# Designing a minibinder for Bacteroides caccae serine acetyltransferase

Target, serine acetyltransferase from Bacteroides caccae (possibly one domain of it): MKLNIDIPLNVCGYGLRIRHLSGGGGILLNARKIGNYCSFNSGVLLGNKDDNSKKPILGERVSFGPSAKAFGDIVIEDDVFVAPGAIVTKSVSKSQIVGGIPAKLLKNK

Starting binder: SDPPDEQTISINLPDERGRVFEFDIVLRRDPADPSRVTATIRLYVNGRFISERTIDFPIDDSSPLRAAMQAMIDAAQ

Backbone model:
């Protein structure tokens, strides 16, 4: 078993949870900030769009399903769930469930 | 609110045989040098404690943590 996980420890809060599925894609969390109690599944990619200053900011208790991705200078607020396979390119308000490509509101929690 | 004195990471790695490798990691910043952290890494397999390691490394470079975790997996297989 080989680990393919890149965690930016200097931008993460307390209680980070990672579900790395064997044989799945790696995890890259290139974010400006990740709040407390965030959760990430296999294949999740957080990244910049055009330059390193344009990275996502995640609030607290944000959860990313398998293969979900987020890019750019966006804010994903507290208690958001990003559904499996979603690609988020716009900020997401607190307590929303978003999905699809591009990600759109599916449900308020 | 203020960042905690410690950070925690929980990682679950199911293998192809149905075993679950679980890491519980506690990171504490060096009070004399906040650019460095000490990680205490505990490995469990199917809920049974296997091993523990403590390492010190720069917080902006997670590769020593990943290498220690990989070595702990290799030793447990």
């Amino acid at each position: 078993m080989k680990l393919n996980i890149d965690i930016p420890l200097n931008v993460c809060g307390y209680g980070l949870r990672i579900r790395h599925l064997s044989g799945g894609g790696g995890i890259l969390l290139n974010a400006r900030k990740i709040g407390n109690y965030c959760s990430f599944n296999s294949g999740v990619l957080l990244g910049n769009k055009d330059d390193n200053s344009k990275k996502p900011i995640l609030g607290e208790r944000v959860s990313f399903g398998p293969s979900a991705k987020a890019f750019g200078d966006i804010v994903i607020e507290d208690d958001v769930f990003v559904a499996p396979g979603a690609i988020v390119t716009k900020s997401v308000s607190k307590s929303q469930i978003v999905g699809g490509i591009p990600a759109k509101l599916l449900k308020n929690k | 609110s203020d960042p905690p004195d410690e950070q925690t990471i929980s990682i679950n790695l199911p293998d192809e045989r149905g075993r679950v490798f679980e890491f519980d990691i506690v990171l504490r910043r060096d009070p004399a040098d906040p650019s460095r952290v000490t990680a205490t890494i505990r490995l469990y397999v199917n809920g049974r404690f296997i091993s523990e390691r403590t390492i010190d490394f720069p917080i902006d470079d997670s590769s020593p943590l990943r290498a220690a975790m990989q070595a702990m997996i290799d030793a447990a297989q």

All structures and binding changes described here are computed predictions, not experimental observations.

## Step 1: E16D

Problem: Is predicted binding lower or higher after E16D?

Solution: Neither; it is essentially the same. E16, in a binder loop, only grazes target S22, and the shorter aspartate makes no lasting contact. Trimming an acidic side chain at the edge of the site seems to matter little. The starting binder remains the working design.

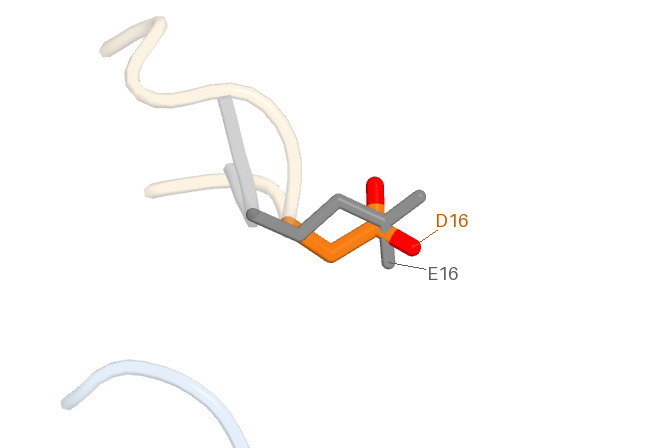
E16D, with no target residue near enough to draw; in the close-ups, old side chains are gray, new ones orange and target residues blue. Only one of the repeated predictions is pictured each time, with dashes for its possible hydrogen bonds; a bond that most other predictions lack is treated as absent in the text.

## Step 2: L13I

Problem: Is the L13I variant predicted to be a stronger or weaker binder than the working design?

Solution: Stronger. In the binder's first strand, L13 rests against target M1, L3 and H20, whereas I13 touches M1 and L21. The neighboring binder residue, N12, gains a backbone hydrogen bond with target L21. Isoleucine branches close to the backbone and favors an extended conformation, so it may help this strand pair further along the target. L13I joins the working design.

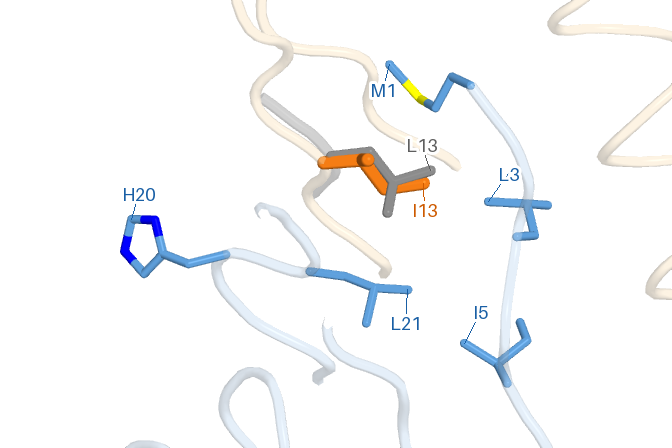
L13I with target M1, L3, I5, H20 and L21.

## Step 3: R66K

Problem: What does R66K do to the modelled strength of the complex?

Solution: Nothing notable. R66, on the binder's helix, lies against target I5 and hydrogen-bonds to its backbone. Lysine keeps the positive charge but gives up those contacts and touches target L3 instead. Either the exchange is even or the hydrogen bond contributes little. The working design keeps R66.

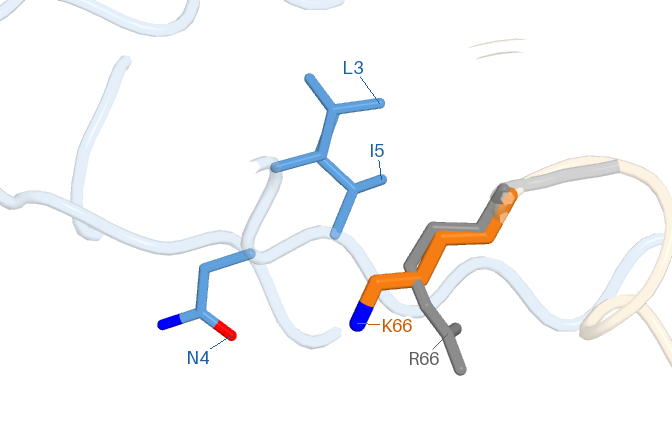
R66K beside target L3, N4 and I5.

## Step 4: L27E

Problem: Should I prioritize L27E when choosing which binders to make?

Solution: No; predicted binding falls sharply. L27, in the binder's second strand, is one of several nonpolar residues around target L9. Glutamate still reaches L9, but binder L65 loses its contact with that residue. The likely cost is placing a charged group in a hydrophobic cluster, where it sheds water without finding a partner. L27 stays.

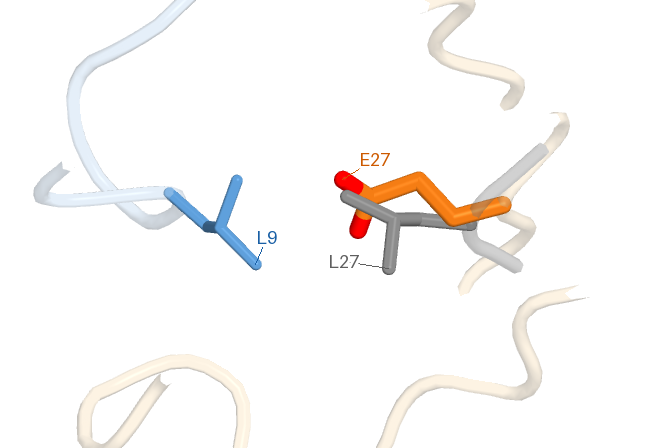
L27E next to target L9.

## Step 5: S10H and N12E

Problem: What happens to predicted binding if we go with S10H and N12E?

Solution: It improves. Both positions lie in the binder's first strand and keep their backbone hydrogen bonds, position 10 with target L16 and I18, and position 12 with I18, H20 and L21. The new contact is between the histidine ring and target R17, which the small serine does not make. That may explain the gain, but neither substitution is tested alone. Both enter the working design.

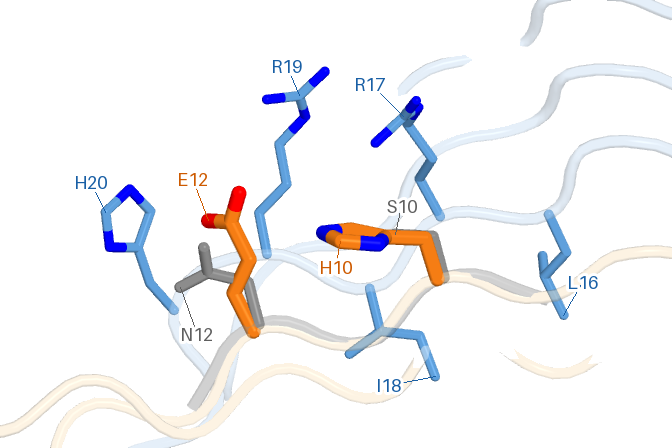
S10H and N12E alongside target L16, R17, I18, R19 and H20.

## Step 6: P3V

Problem: Does P3V lower or raise the computed binding?

Solution: Neither, to any real extent. P3, in the loop at the start of the binder, only brushes target N10. Valine settles against both N10 and V11, yet the added contact brings no clear benefit, perhaps because a chain end is mobile and exposed to water. The substitution is not kept.

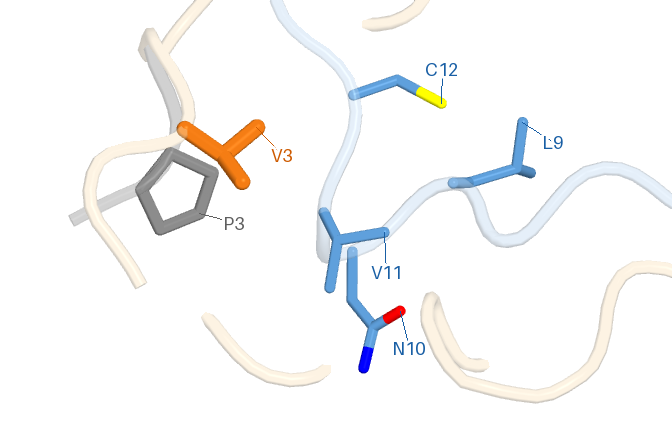
P3V near target L9, N10, V11 and C12.

## Step 7: L65V and Q77Y

Problem: With L65V and Q77Y, is the binder expected to be stronger or weaker than the working design?

Solution: Weaker. L65 reaches from the binder's helix to target L9, which the shorter valine hardly meets. At the binder's tip, tyrosine makes a contact with target M1, where Q77 only skims it. A looser fit around L9 plausibly outweighs that addition, and valine also suits a helix less well, though the two effects cannot be separated. Neither substitution is carried forward.

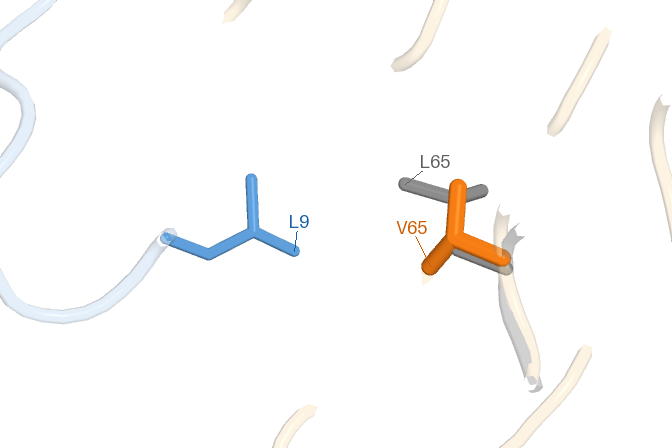
L65V beside target L9.

## Step 8: R29Q and M69Q

Problem: What do R29Q and M69Q do to the predicted strength of the complex?

Solution: They weaken it greatly. In the working design, R29 in the binder's second strand has only a glancing contact with target N10, while M69 on the helix lies against target L3. The variant cannot be placed reliably on the target, so its contacts are unknown. Putting a polar amide in place of methionine beside a leucine is the likelier culprit, but R29Q may contribute. Both are dropped.

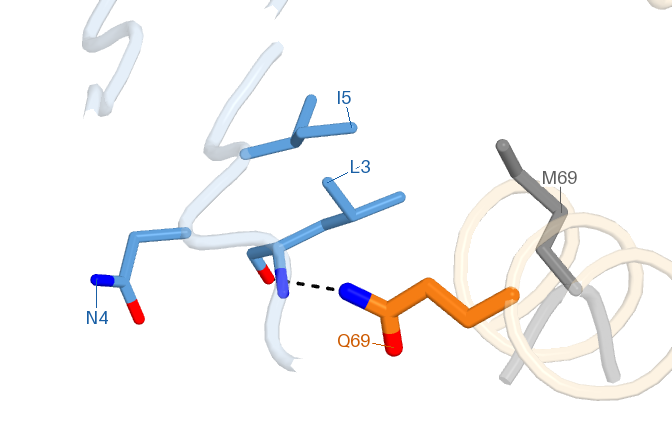
M69Q with target L3, N4 and I5.

## Step 9: I73F

Problem: Does I73F deserve priority among the binders to make?

Solution: Yes; predicted binding rises. At this position on the binder's helix, isoleucine and phenylalanine both touch target M1 and L3, so the contact changes lie nearby. Binder I13 and F23 now meet L3 and binder I9 meets target I7, while binder D15 and F21 lose touch with M1. The larger ring may seat the target's nonpolar N-terminal stretch more snugly between the binder's helix and sheet. I73F joins the working design.

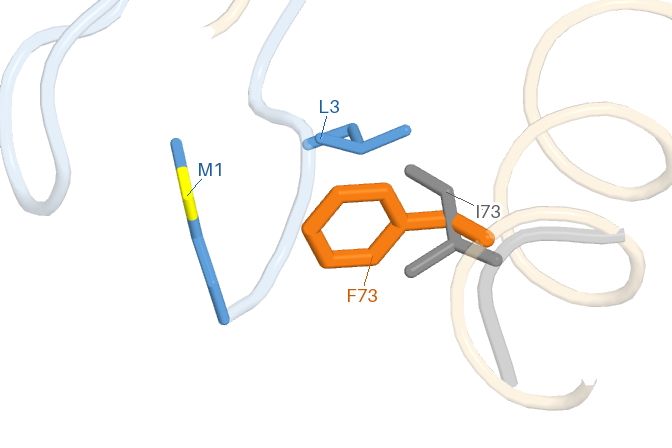
I73F against target M1 and L3.

## Step 10: H10Y

Problem: What happens to modelled binding if we choose H10Y?

Solution: Very little; it is roughly unchanged. Like histidine, tyrosine in the binder's first strand lies against target R17 and keeps the backbone hydrogen bonds with L16 and I18. Either flat ring seems able to cover the arginine side chain, so nothing specific to histidine appears necessary. The working design retains H10.

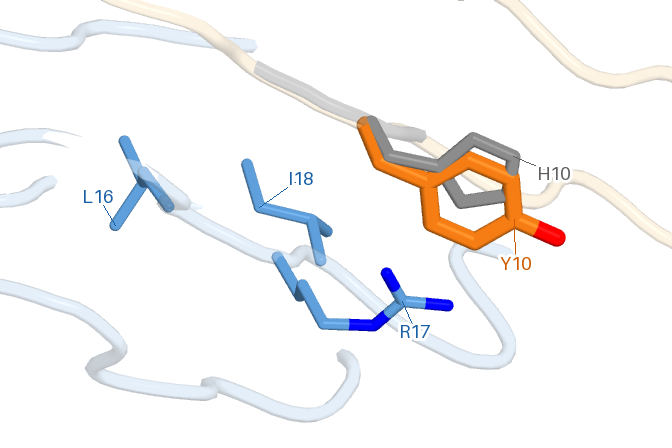
H10Y beside target L16, R17 and I18.

## Step 11: Q7L and F73M

Problem: Is predicted binding lower or higher after Q7L and F73M?

Solution: Lower. Q7, in the binder's first strand, hydrogen-bonds to the backbone of target L9 and C12. Leucine's side chain cannot do this and simply touches target G13. On the helix, M73 still meets target M1 and L3, and binder R66 picks up L3, but the three contacts gained through I9, I13 and F23 in step 9 disappear. Losing either the amide or the ring could explain the decline. Q7 and F73 stay.

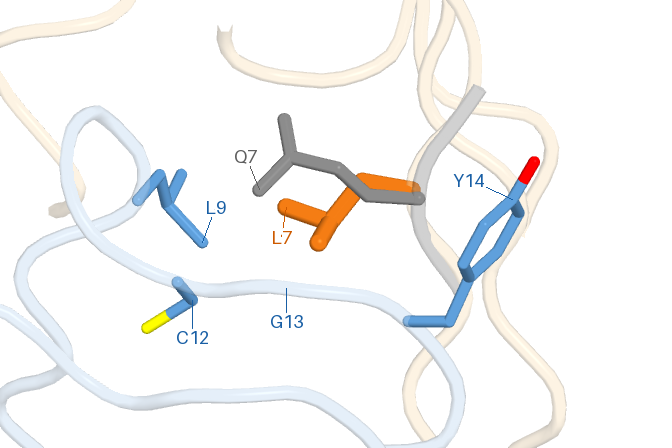
Q7L with target L9, C12, G13 and Y14.

## Step 12: Q70H

Problem: Is the Q70H variant modelled as a stronger or weaker binder than the working design?

Solution: Weaker. From the binder's helix, Q70 hydrogen-bonds to the backbone of both target M1 and L3. Histidine touches K2 and L3 but keeps only the bond to L3. Binder I13 also loses M1, and binder F23 loses L3. Glutamine's flexible amide can both donate and accept, and probably holds this stretch in place better than a rigid ring does. Q70 is retained.

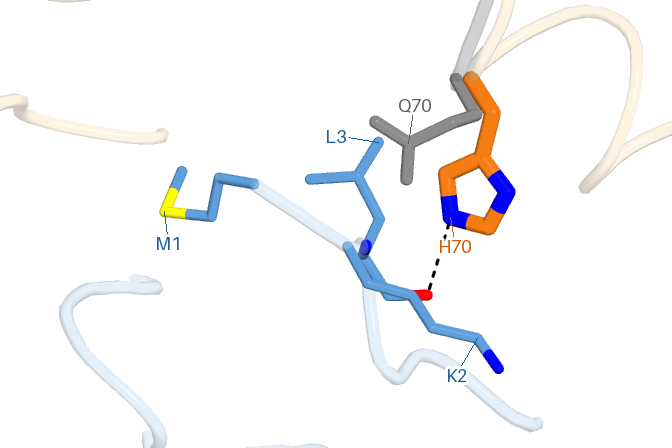
Q70H near target M1, K2 and L3.

## Step 13: I9Y and P14W

Problem: How do I9Y and P14W affect the computed strength of the complex?

Solution: They weaken it severely. Both add bulk to the binder's first strand. I9 fits against target I7 and L16, whereas tyrosine leaves I7 and touches L9, C12 and L16. W14 keeps proline's contact with target H20 and adds a backbone hydrogen bond with L21. Elsewhere, binder T8 loses target Y14 and binder M69 loses target L3. The large rings may push the partners out of their close fit, though neither can be singled out. The working design takes neither.

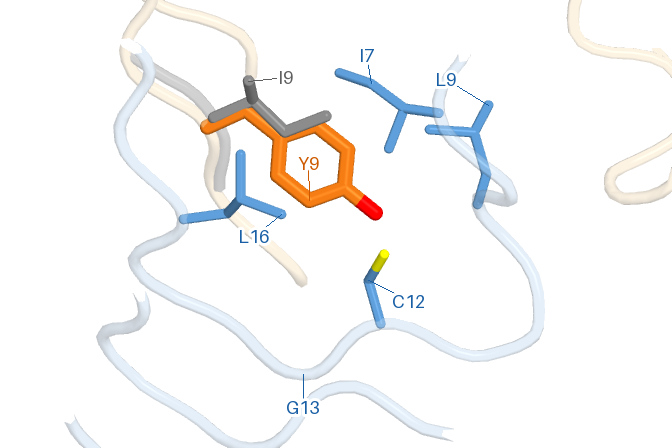
I9Y among target I7, L9, C12, G13 and L16.

## Step 14: Q7K and F57M

Problem: Should I prioritize a binder carrying Q7K and F57M?

Solution: No; binding is expected to fall. In the binder's first strand, K7 preserves the hydrogen bonds to the backbone of target L9 and C12 and adds a contact with Y14. In the fourth strand, methionine scarcely reaches target L9, which F57 contacts directly. Binder T8, I9 and F23 also lose target Y14, I7 and L3, respectively. Poorer cover for L9 is a reasonable explanation, although the lysine may share responsibility. Both are set aside.

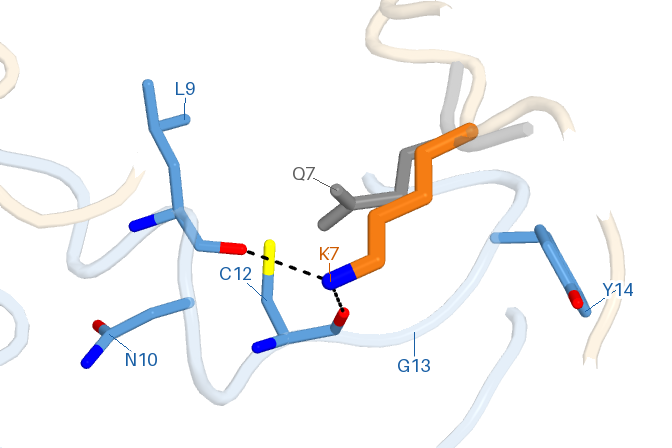
Q7K with target L9, N10, C12, G13 and Y14.

## Step 15: I59L and F73I

Problem: What happens to predicted binding if we go with I59L and F73I?

Solution: It gets weaker. L59, in a binder loop, touches target L9 and N10 as isoleucine does, and I73 on the helix still meets target M1 and L3. Binder F21 regains M1, but binder I9, I11 and F23 lose target I7, I5 and L3, respectively. F73I undoes the favorable substitution of step 9, so it probably accounts for at least part of the drop; the effect of I59L alone is unknown. Neither is kept.

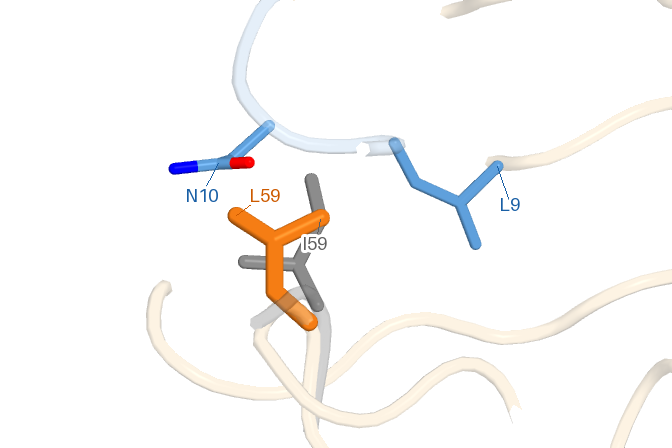
I59L next to target L9 and N10.

## Step 16: D60N

Problem: Is modelled binding lower or higher after D60N?

Solution: Neither; it is about the same. D60, in a binder loop, makes only marginal contact with target N10, and asparagine has no persistent partner on the target. The negative charge here seems to add little. The working design is unchanged.

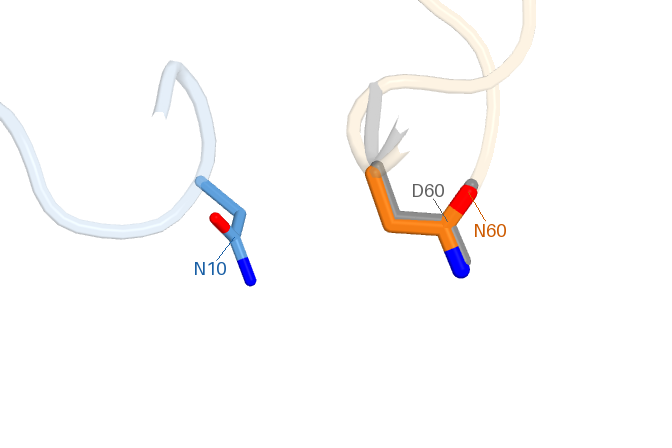
D60N near target N10.

## The final design

The best design carries S10H, N12E, L13I and I73F. It is predicted to bind far better than the starting binder, and its interface is modelled with confidence.

Final binder: SDPPDEQTIHIEIPDERGRVFEFDIVLRRDPADPSRVTATIRLYVNGRFISERTIDFPIDDSSPLRAAMQAMFDAAQ

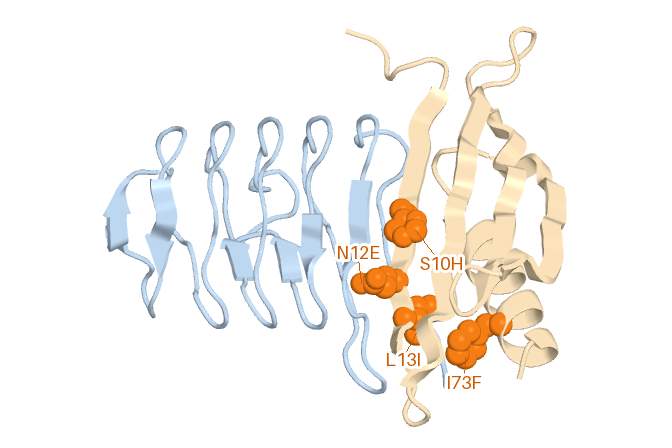
The whole final complex, with the target pale blue, the binder pale orange and the side chains that differ from the start as orange spheres.

## What this target wants from a binder

The predictions favor a binder strand that pairs backbone to backbone with the target from G15 to L21, through binder positions 8, 10 and 12. They favor branched nonpolar side chains at binder positions 9, 11 and 13, with isoleucine ahead of leucine at 13. Histidine and tyrosine serve about equally at position 10, against target R17.

Two hydrophobic patches appear to carry much of the rest. Target L9 is best surrounded by full-sized nonpolar residues, here binder L27, F57, I59 and L65. Target M1 and L3 suit a nonpolar helix face with M69 and an aromatic ring at 73. Beside these patches, the favored design uses polar side chains to bond to the target's loop backbone: Q7 to L9 and C12, and Q70 to M1 and L3.

The predictions argue against a charge at binder position 27 and histidine at 70. Less certainly, because these substitutions come in pairs, they disfavor smaller side chains at 57 and 65, a polar one at 69, leucine at 7, and bulky rings at 9 and 14 together. The substitutions tried at binder positions 3, 16, 60 and 66 make little difference to predicted binding.